Side-chain swaps in a minibinder against a bacterial cupin

The target was a bacterial cupin type-2 domain-containing protein.

Target sequence: MQMNAHQVPFAAALDALTAQQRFAEVFVRGSLKVELYAPRGTDAQTPHLQDEVYIVQQGSGTYLCAGDHQRFGPGDLLFAAAGVQHRFLEFTDDLAVWVVFYGPDGGEQASTRTVMGQPHHEAQL

Starting binder sequence: QSLRERLAQLNRNERTRQAFLQAEREDPDNPIVHSPRFKKALERLDRYAAERERVIAELRRQQQQ

Here is the predicted structure of the unmutated complex.
Amino acid sequence: MQMNAHQVPFAAALDALTAQQRFAEVFVRGSLKVELYAPRGTDAQTPHLQDEVYIVQQGSGTYLCAGDHQRFGPGDLLFAAAGVQHRFLEFTDDLAVWVVFYGPDGGEQASTRTVMGQPHHEAQL
Amino acid sequence: QSLRERLAQLNRNERTRQAFLQAEREDPDNPIVHSPRFKKALERLDRYAAERERVIAELRRQQQQ
């Protein structure tokens, strides 16, 4: 009854998943698309058309992105540019992340600064 | 948008297209590379690739003037 309201409860998003499809698109506005993703077993590697942000709702694991490995836990924010190889490894069986896709196909022009304002060199796609 | 700015965007699309093609080559049995979602994305990327070639050709023609 609250599908197009200003809220998507986590439990409702989780209920949209099936055993066969471990992601569900729960919000769309323009180029912004939000999914809940709860992989089980192996997270098969696939590129995506847009830049994407993960927000870890629950669970933990290792995030592989652009050849780098980093541990993550609940509340962490993760990023993958469009077309960059990424996936979750060695993750707990309760893993659930919000996935936010945004911007144009092929991604935005890379920034010379991190979210925290630190300089960083653009990884080549 | 200038042609050079458009080309920069189309170059990002082409790099993304190559990543999709690489995923197909590396694991052709992966069910995700056969999914409608993956195929629709690749169709869009193919259209960007065709546009990229036209923009490159136009920029080269302008330089020959």

All structures and outcomes here are computed predictions, untested by experiment.

Step 1. Two swaps were made in the binder's first helix, threonine 16 to valine and phenylalanine 20 to leucine. The design was predicted to bind more tightly and became the best so far. Valine kept threonine's contacts with the target's Leu49 and Gly83 and added Ala82, while Leu20 held the target's Pro47 but lost His48. Replacing a hydroxyl with a methyl plausibly suited this nonpolar patch, although neither swap was tested alone.

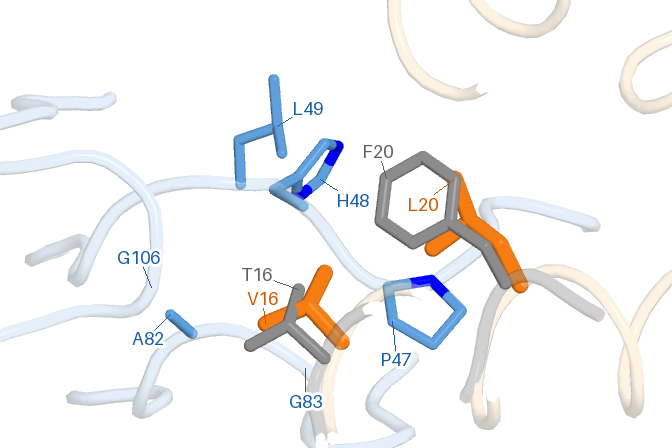
Threonine 16 to valine and phenylalanine 20 to leucine near the target's Pro47, Leu49 and Gly83, with old side chains gray, new ones orange and target residues blue. Throughout, dashed lines are the polar contacts of just the one model drawn; the discussion ignores those that don't recur across predictions.

Step 2. Arginine 4 to glutamate and leucine 20 to phenylalanine in the first helix accompanied isoleucine 32 to glutamate in the binder's loop. Predicted binding tightened, and all three were carried forward. The restored ring reached the target's His48 again, which may explain the gain. Position 4 had no lasting contact with either side chain, Glu32 only grazed the target's Ala44 and Thr46, where isoleucine had rested, and the binder's Ala23 left Thr46.

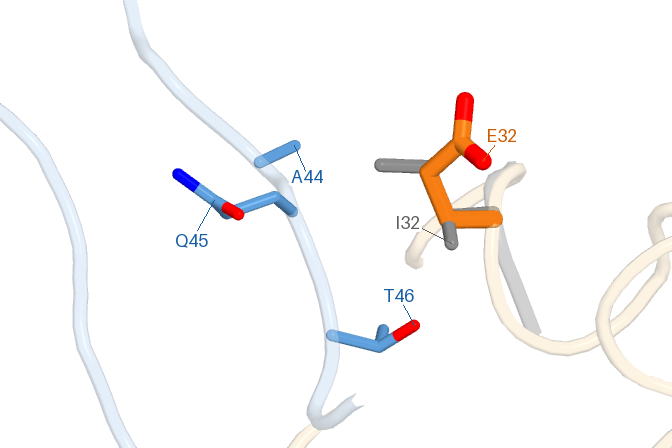
Isoleucine 32 to glutamate beside the target's Ala44, Gln45 and Thr46.

Step 3. Glutamine 1 to methionine, at the binder's tip, was paired with glutamate 32 to isoleucine. The pair was predicted to bind more weakly and was dropped. Position 1 stayed clear of the target. Isoleucine settled back against the target's Ala44 and Thr46, but the binder's Asn30 lost its hydrogen bond to the Ala44 backbone, perhaps a poor exchange.

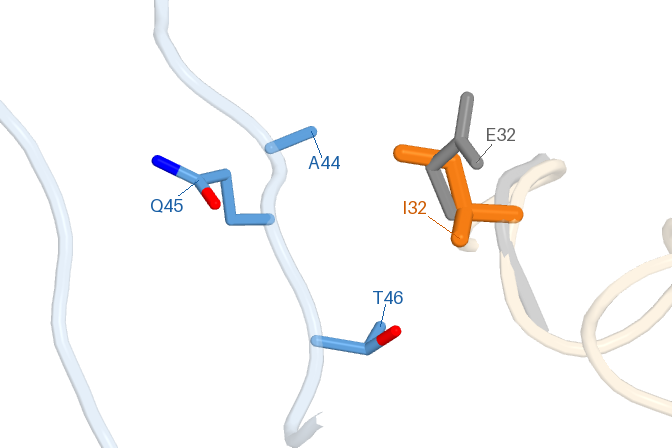
Glutamate 32 to isoleucine beside the target's Ala44, Gln45 and Thr46.

Step 4. The swaps were arginine 12 to asparagine in the first helix and aspartate 27 to glutamate in the loop. Predicted to bind more tightly, this became the best design so far. Asn12 kept only the target's Gly106, giving up arginine's contacts with Glu108 and Gln109 and its hydrogen bond to the Gly107 backbone. The backbone of the binder's Ala8, however, gained a hydrogen bond to Gln109. Glu27, one methylene longer than aspartate, formed a new salt bridge with the target's Arg87, a plausible source of the gain.

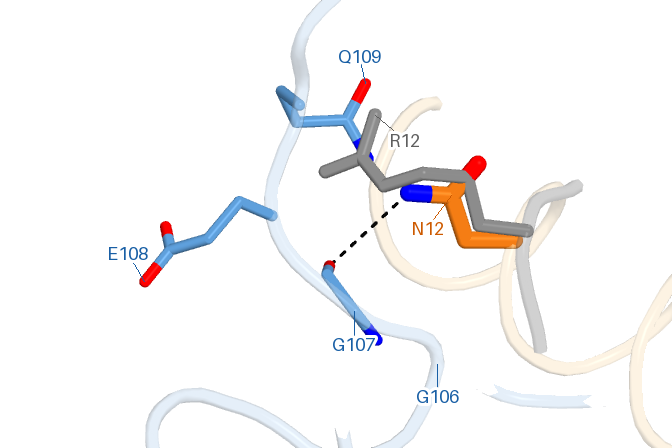
Arginine 12 to asparagine beside the target's Gly106 to Gln109.

Step 5. Valine 16 to asparagine came with arginine 37 to glycine in the second helix. The design was predicted to bind far more weakly and was discarded. Asn16 hydrogen-bonded to the backbone of the target's Leu49 and Gly83, but of valine's nonpolar contacts with Leu49, Ala82, Gly83 and Gly106 it kept only Ala82. Gly37 lost arginine's salt bridge with the target's Glu35 and its contact with Phe23. Either loss could have been costly, and glycine also tends to destabilize helices.

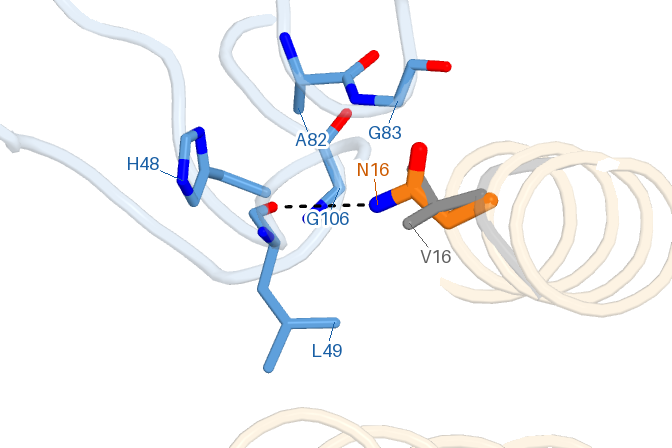
Valine 16 to asparagine near the target's Leu49, Ala82, Gly83 and Gly106.

Step 6. Valine 16 to methionine was combined with phenylalanine 20 to leucine. Much weaker binding was predicted, and neither was kept. Methionine retained valine's partners and added the target's His48, which Leu20 lost. The binder's Ala8 and Ala19 also parted from the target's Gln109 and Gly83, respectively, suggesting that the longer side chain at 16 shifted the helix.

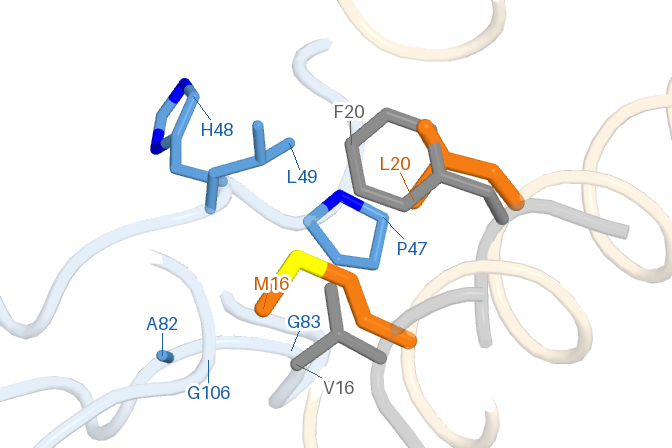
Valine 16 to methionine and phenylalanine 20 to leucine near the target's Pro47, His48 and Leu49.

Step 7. Asparagine 12 to histidine and glutamate 32 to histidine were tried together. The result was predicted to bind far more weakly than the best design so far, which stood. His12 hydrogen-bonded to the target's Gly106 backbone and reached Gln109, while His32 lay against the target's Ala44 as glutamate had. The cost may have arisen nearby, as the binder's Asn13 lost its own bond to Gly106 and Val16 left the target's Leu49.

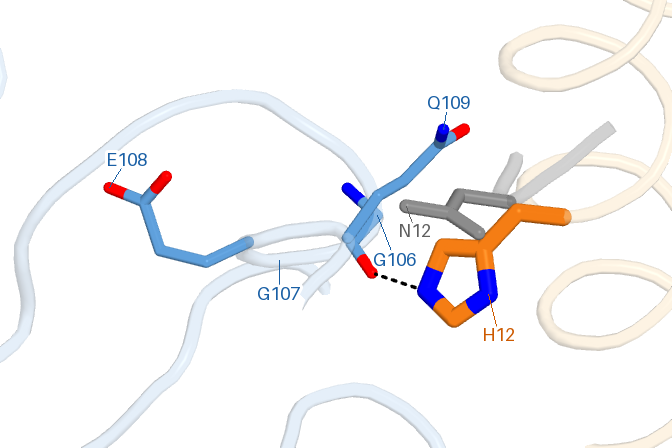
Asparagine 12 to histidine beside the target's Gly106 to Gln109.

Step 8. The first helix received alanine 8 to serine and phenylalanine 20 to histidine. Predicted binding weakened, so both were set aside. Ser8 hydrogen-bonded to the target's Gln109, as alanine's backbone had. His20 kept the target's Pro47 and His48 and added a hydrogen bond to the Pro47 backbone, while the binder's Arg15 lost the target's Leu125. Burying a more polar ring may have cost more than the new bond repaid.

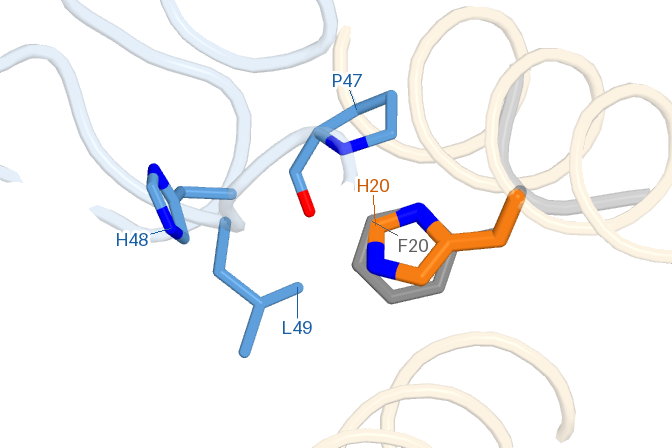
Phenylalanine 20 to histidine beside the target's Pro47, His48 and Leu49.

Step 9. Asparagine 13 to tyrosine, in the first helix, was joined by glutamate 32 to aspartate. This design was predicted to bind much more weakly and went no further. Tyr13 lay against the target's Asp105 and Gly106 but lacked asparagine's hydrogen bond to the Gly106 backbone. Asp32 moved from the target's Ala44 to hydrogen-bond with Thr46, and the binder's Asn12 and Arg15 gained bonds to the target's backbone. These contacts do not readily explain so large a loss.

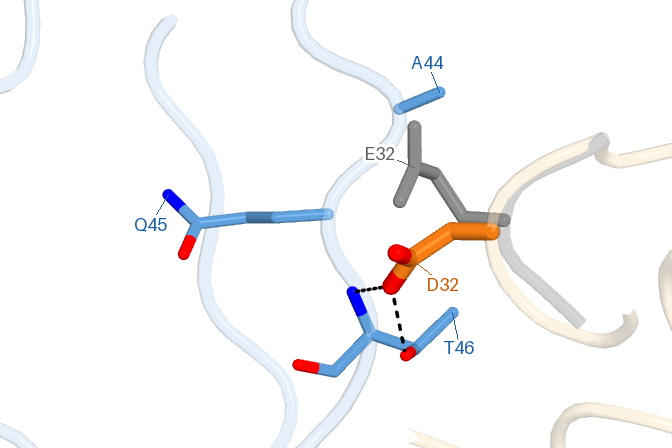
Glutamate 32 to aspartate beside the target's Ala44, Gln45 and Thr46.

Step 10. Valine 16 to serine was paired with asparagine 30 to phenylalanine in the loop. A large drop in binding was predicted, and the pair was rejected. Serine, small and polar, only brushed the target's Ala82 and Gly83. Phe30 traded the hydrogen bond to the target's Ala44 backbone for contact with Ala44 and Arg87, and the binder's Glu27 lost its salt bridge to Arg87. Both an underfilled patch and an intruding ring could have contributed.

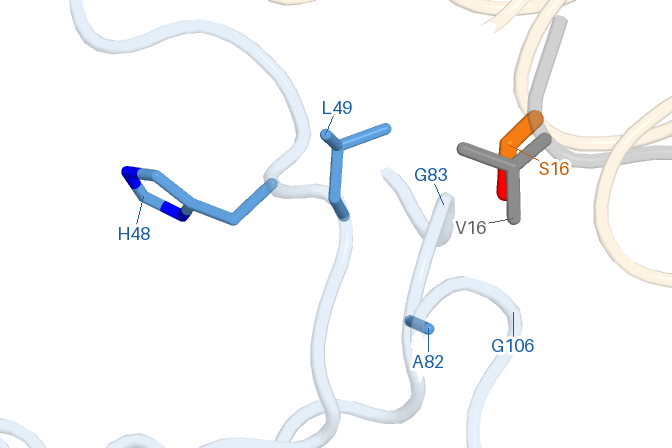
Valine 16 to serine near the target's Leu49, Ala82, Gly83 and Gly106.

Step 11. The swaps were alanine 8 to threonine, alanine 23 to serine and glutamate 27 to aspartate. Together they were predicted to bind more weakly, and none was retained. Thr8 lost the backbone hydrogen bond to the target's Gln109, and Ser23, like alanine, stayed at the margin near the target's Pro47. Asp27 no longer bridged to the target's Arg87, suggesting that the right charge also needed sufficient reach.

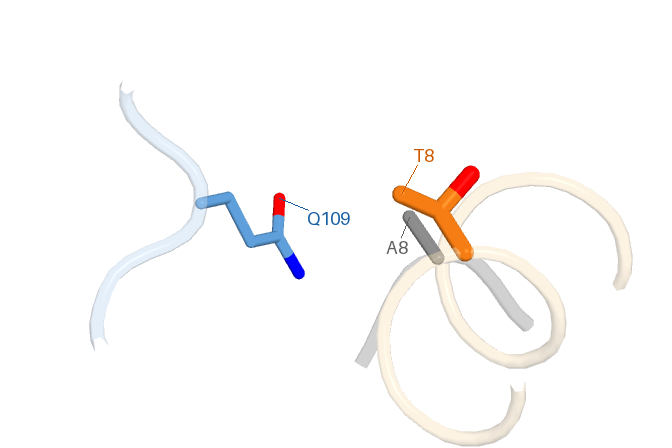
Alanine 8 to threonine beside the target's Gln109.

Step 12. Alanine 19 to leucine in the first helix came with alanine 41 to arginine in the second. Binding was predicted to be far weaker, leaving the best design so far unchanged. Leu19 still met the target's Gly83, and Arg41 added the target's His48 to alanine's contact with Leu49. The binder's Val16 lost Leu49, however, so the added bulk may have held the helices away from the surface.

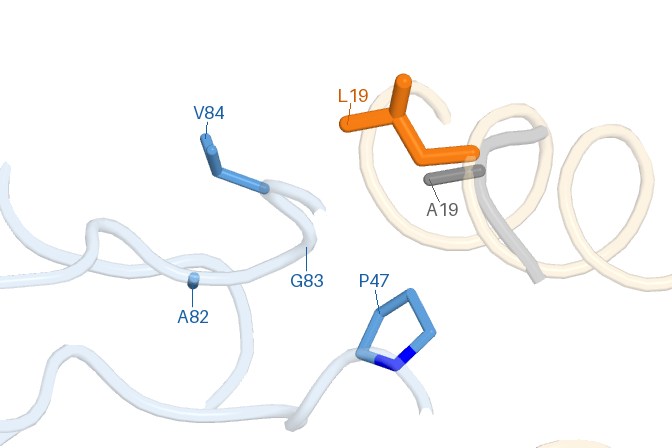
Alanine 19 to leucine near the target's Pro47, Ala82, Gly83 and Val84.

Step 13. Glutamate 27 to glutamine and glutamate 32 to phenylalanine were combined with arginine 44 to valine in the second helix. The design was predicted to bind much more weakly and was dropped. Gln27 reduced the salt bridge with the target's Arg87 to a hydrogen bond, and Phe32 shifted from the target's Ala44 to Thr46. Val44 lost arginine's salt bridge with the target's Asp105. Removing both charge pairs probably outweighed any relief from taking a positive charge away from the target's Lys33.

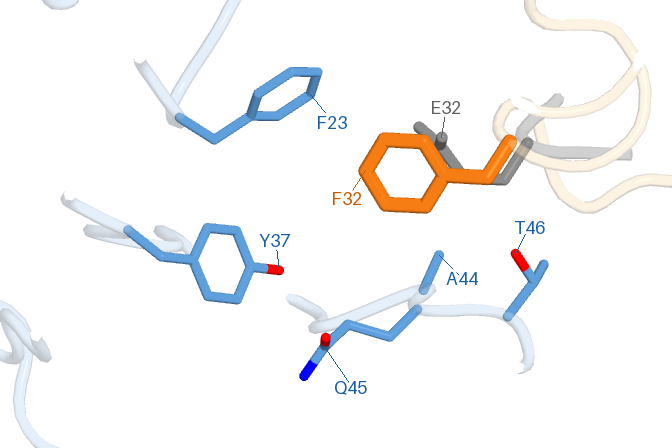
Glutamate 32 to phenylalanine near the target's Phe23, Tyr37, Ala44 and Thr46.

Step 14. Glutamine 9 to arginine, in the first helix, accompanied arginine 44 to tyrosine. The prediction was for far weaker binding, and neither swap survived. Where glutamine had only skimmed the target's Gln109, Arg9 reached its Pro104 and hydrogen-bonded to the Gly107 backbone. Tyr44 made no lasting contact, again pointing to the lost salt bridge with the target's Asp105 as a likely cost.

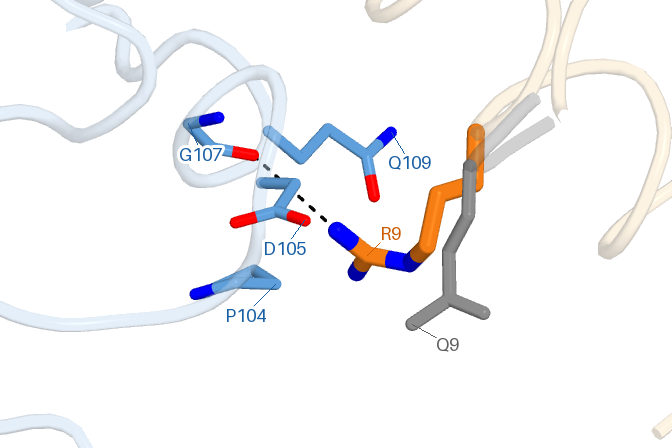
Glutamine 9 to arginine near the target's Pro104, Asp105, Gly107 and Gln109.

Step 15. Asparagine 12 to arginine was tried with lysine 40 to glutamate in the second helix. Predicted binding was about the same, and the best design so far stayed in place. Arg12 recovered its contacts with the target's Gly107, Glu108 and Gln109, while the binder's Ala8 lost its bond to Gln109. Position 40 engaged the target in neither form. This near tie suggested that the gain in step 4 owed more to Glu27 than to Asn12.

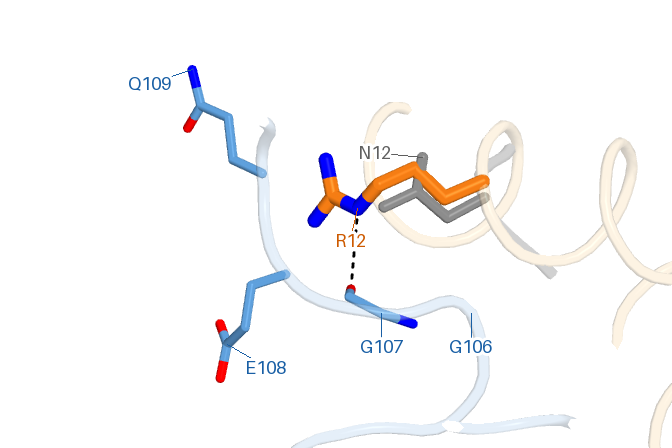
Asparagine 12 to arginine beside the target's Gly106 to Gln109.

Step 16. Valine 16 to glutamine was paired with leucine 45 to tyrosine in the second helix. Predicted to bind far more weakly, the design was set aside. Tyr45 met the target's Leu49 as leucine had. Gln16 hydrogen-bonded to the backbone of the target's Ala82 and Gly106 but abandoned Leu49 and Gly83, and the binder's Asn13 lost its bond to Gly106. Polar bonds again seemed a poor substitute for valine's fit.

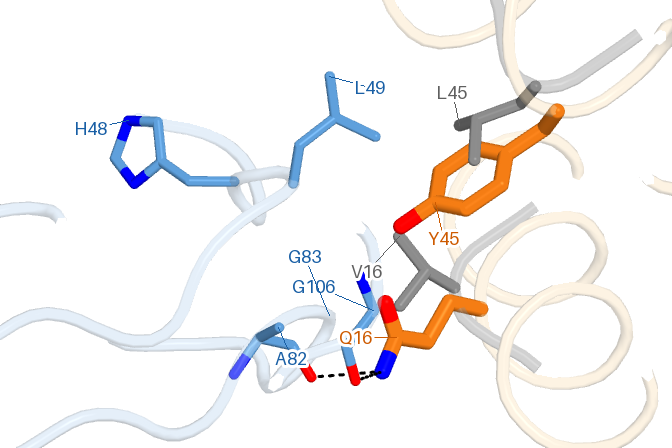
Valine 16 to glutamine and leucine 45 to tyrosine near the target's Leu49, Ala82 and Gly106.

Step 17. Valine 16 to asparagine was combined with phenylalanine 38 to leucine in the second helix. Much weaker binding was predicted, and both were discarded. Asn16 touched only the target's Gly83, and Leu38 scarcely reached the target's Thr46, which the ring had covered. Because Arg37 was intact here, asparagine came under more suspicion for step 5, though it was still not isolated.

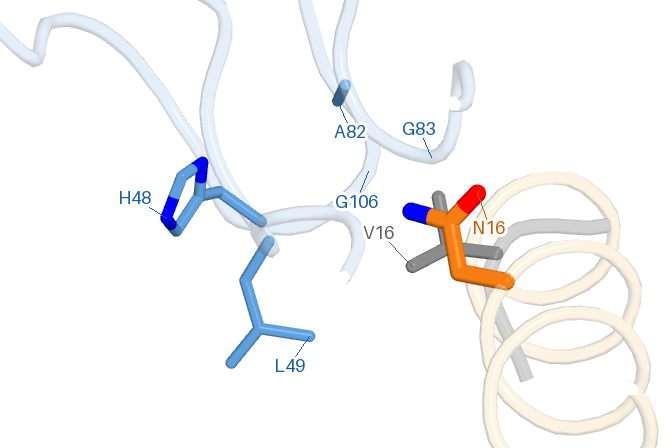
Valine 16 to asparagine near the target's Leu49, Ala82, Gly83 and Gly106.

Step 18. The swaps were asparagine 13 to threonine and valine 16 to tryptophan. This design was predicted to bind far more weakly and was not kept. It could not be placed reliably on the target, so its contacts offered no explanation. Tryptophan may simply have been too large for valine's site.

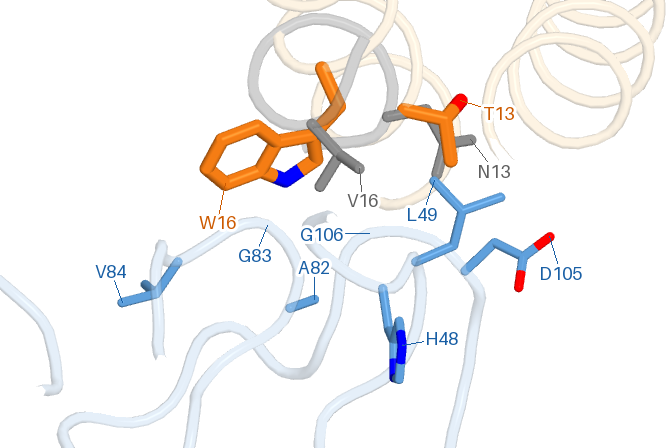
Valine 16 to tryptophan and asparagine 13 to threonine near the target's Leu49, Gly83 and Gly106.

Step 19. Asparagine 12 to histidine, asparagine 13 to tyrosine and asparagine 30 to glutamate were made together. Predicted binding fell steeply, and all were rejected. His12 hydrogen-bonded to the target's Gly106, but Tyr13 and Glu30, though still in contact, lost their bonds to the backbone of the target's Gly106 and Ala44, respectively. The binder's Val16 slipped off the target's Leu49 and Ala82, suggesting that the two rings had displaced the helix.

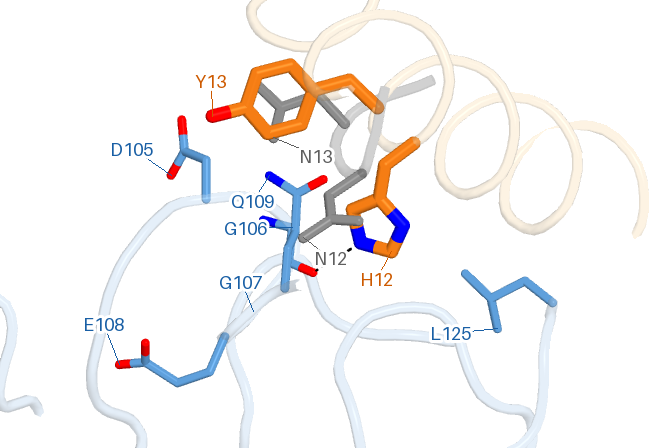
Asparagine 12 to histidine and asparagine 13 to tyrosine near the target's Asp105, Gly106 and Gln109.

The best design overall came from step 4. It differed from the start by Glu4, Asn12, Val16, Glu27 and Glu32, and was predicted to bind far more tightly, with a confidently modelled interface.

Final binder sequence: QSLEERLAQLNNNERVRQAFLQAEREEPDNPEVHSPRFKKALERLDRYAAERERVIAELRRQQQQ

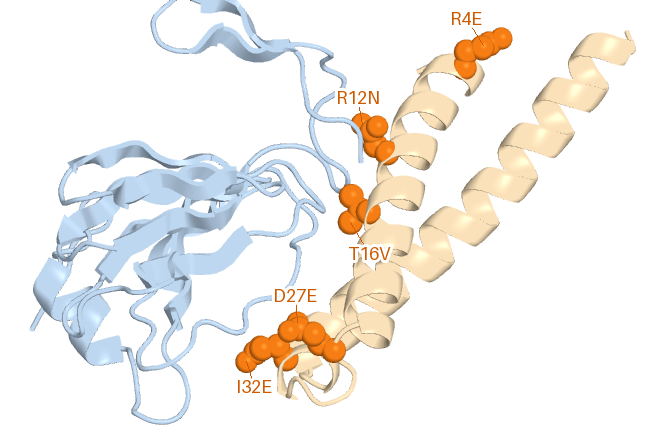
The final complex, with the target pale blue, the binder pale orange and side chains that differ from the start as orange spheres.

Because swaps always came in groups, preferences at single positions remained inferences. The predictions favored a compact nonpolar valine at binder position 16, against the target's Leu49, Ala82, Gly83 and Gly106, and phenylalanine at 20, over its Pro47 and His48. Alanines at binder positions 19 and 41 appeared to allow a close approach, while Phe38 and Leu45 covered the target's Thr46 and Leu49.

Around this core, the predictions favored charges able to reach their partners: the binder's Glu27, Arg37 and Arg44 paired with the target's Arg87, Glu35 and Asp105, respectively, and the binder's Tyr48 also hydrogen-bonded to Asp105. Asparagines at binder positions 13 and 30 bonded to the backbone of the target's Gly106 and Ala44. Binder position 12 accepted asparagine or arginine, and glutamate served best at 32 for reasons the contacts left unclear. The predictions disfavored polar or larger side chains at 16, rings at 12 and 13, added bulk at 19 and 41, and broken salt bridges, even when new contacts appeared in exchange.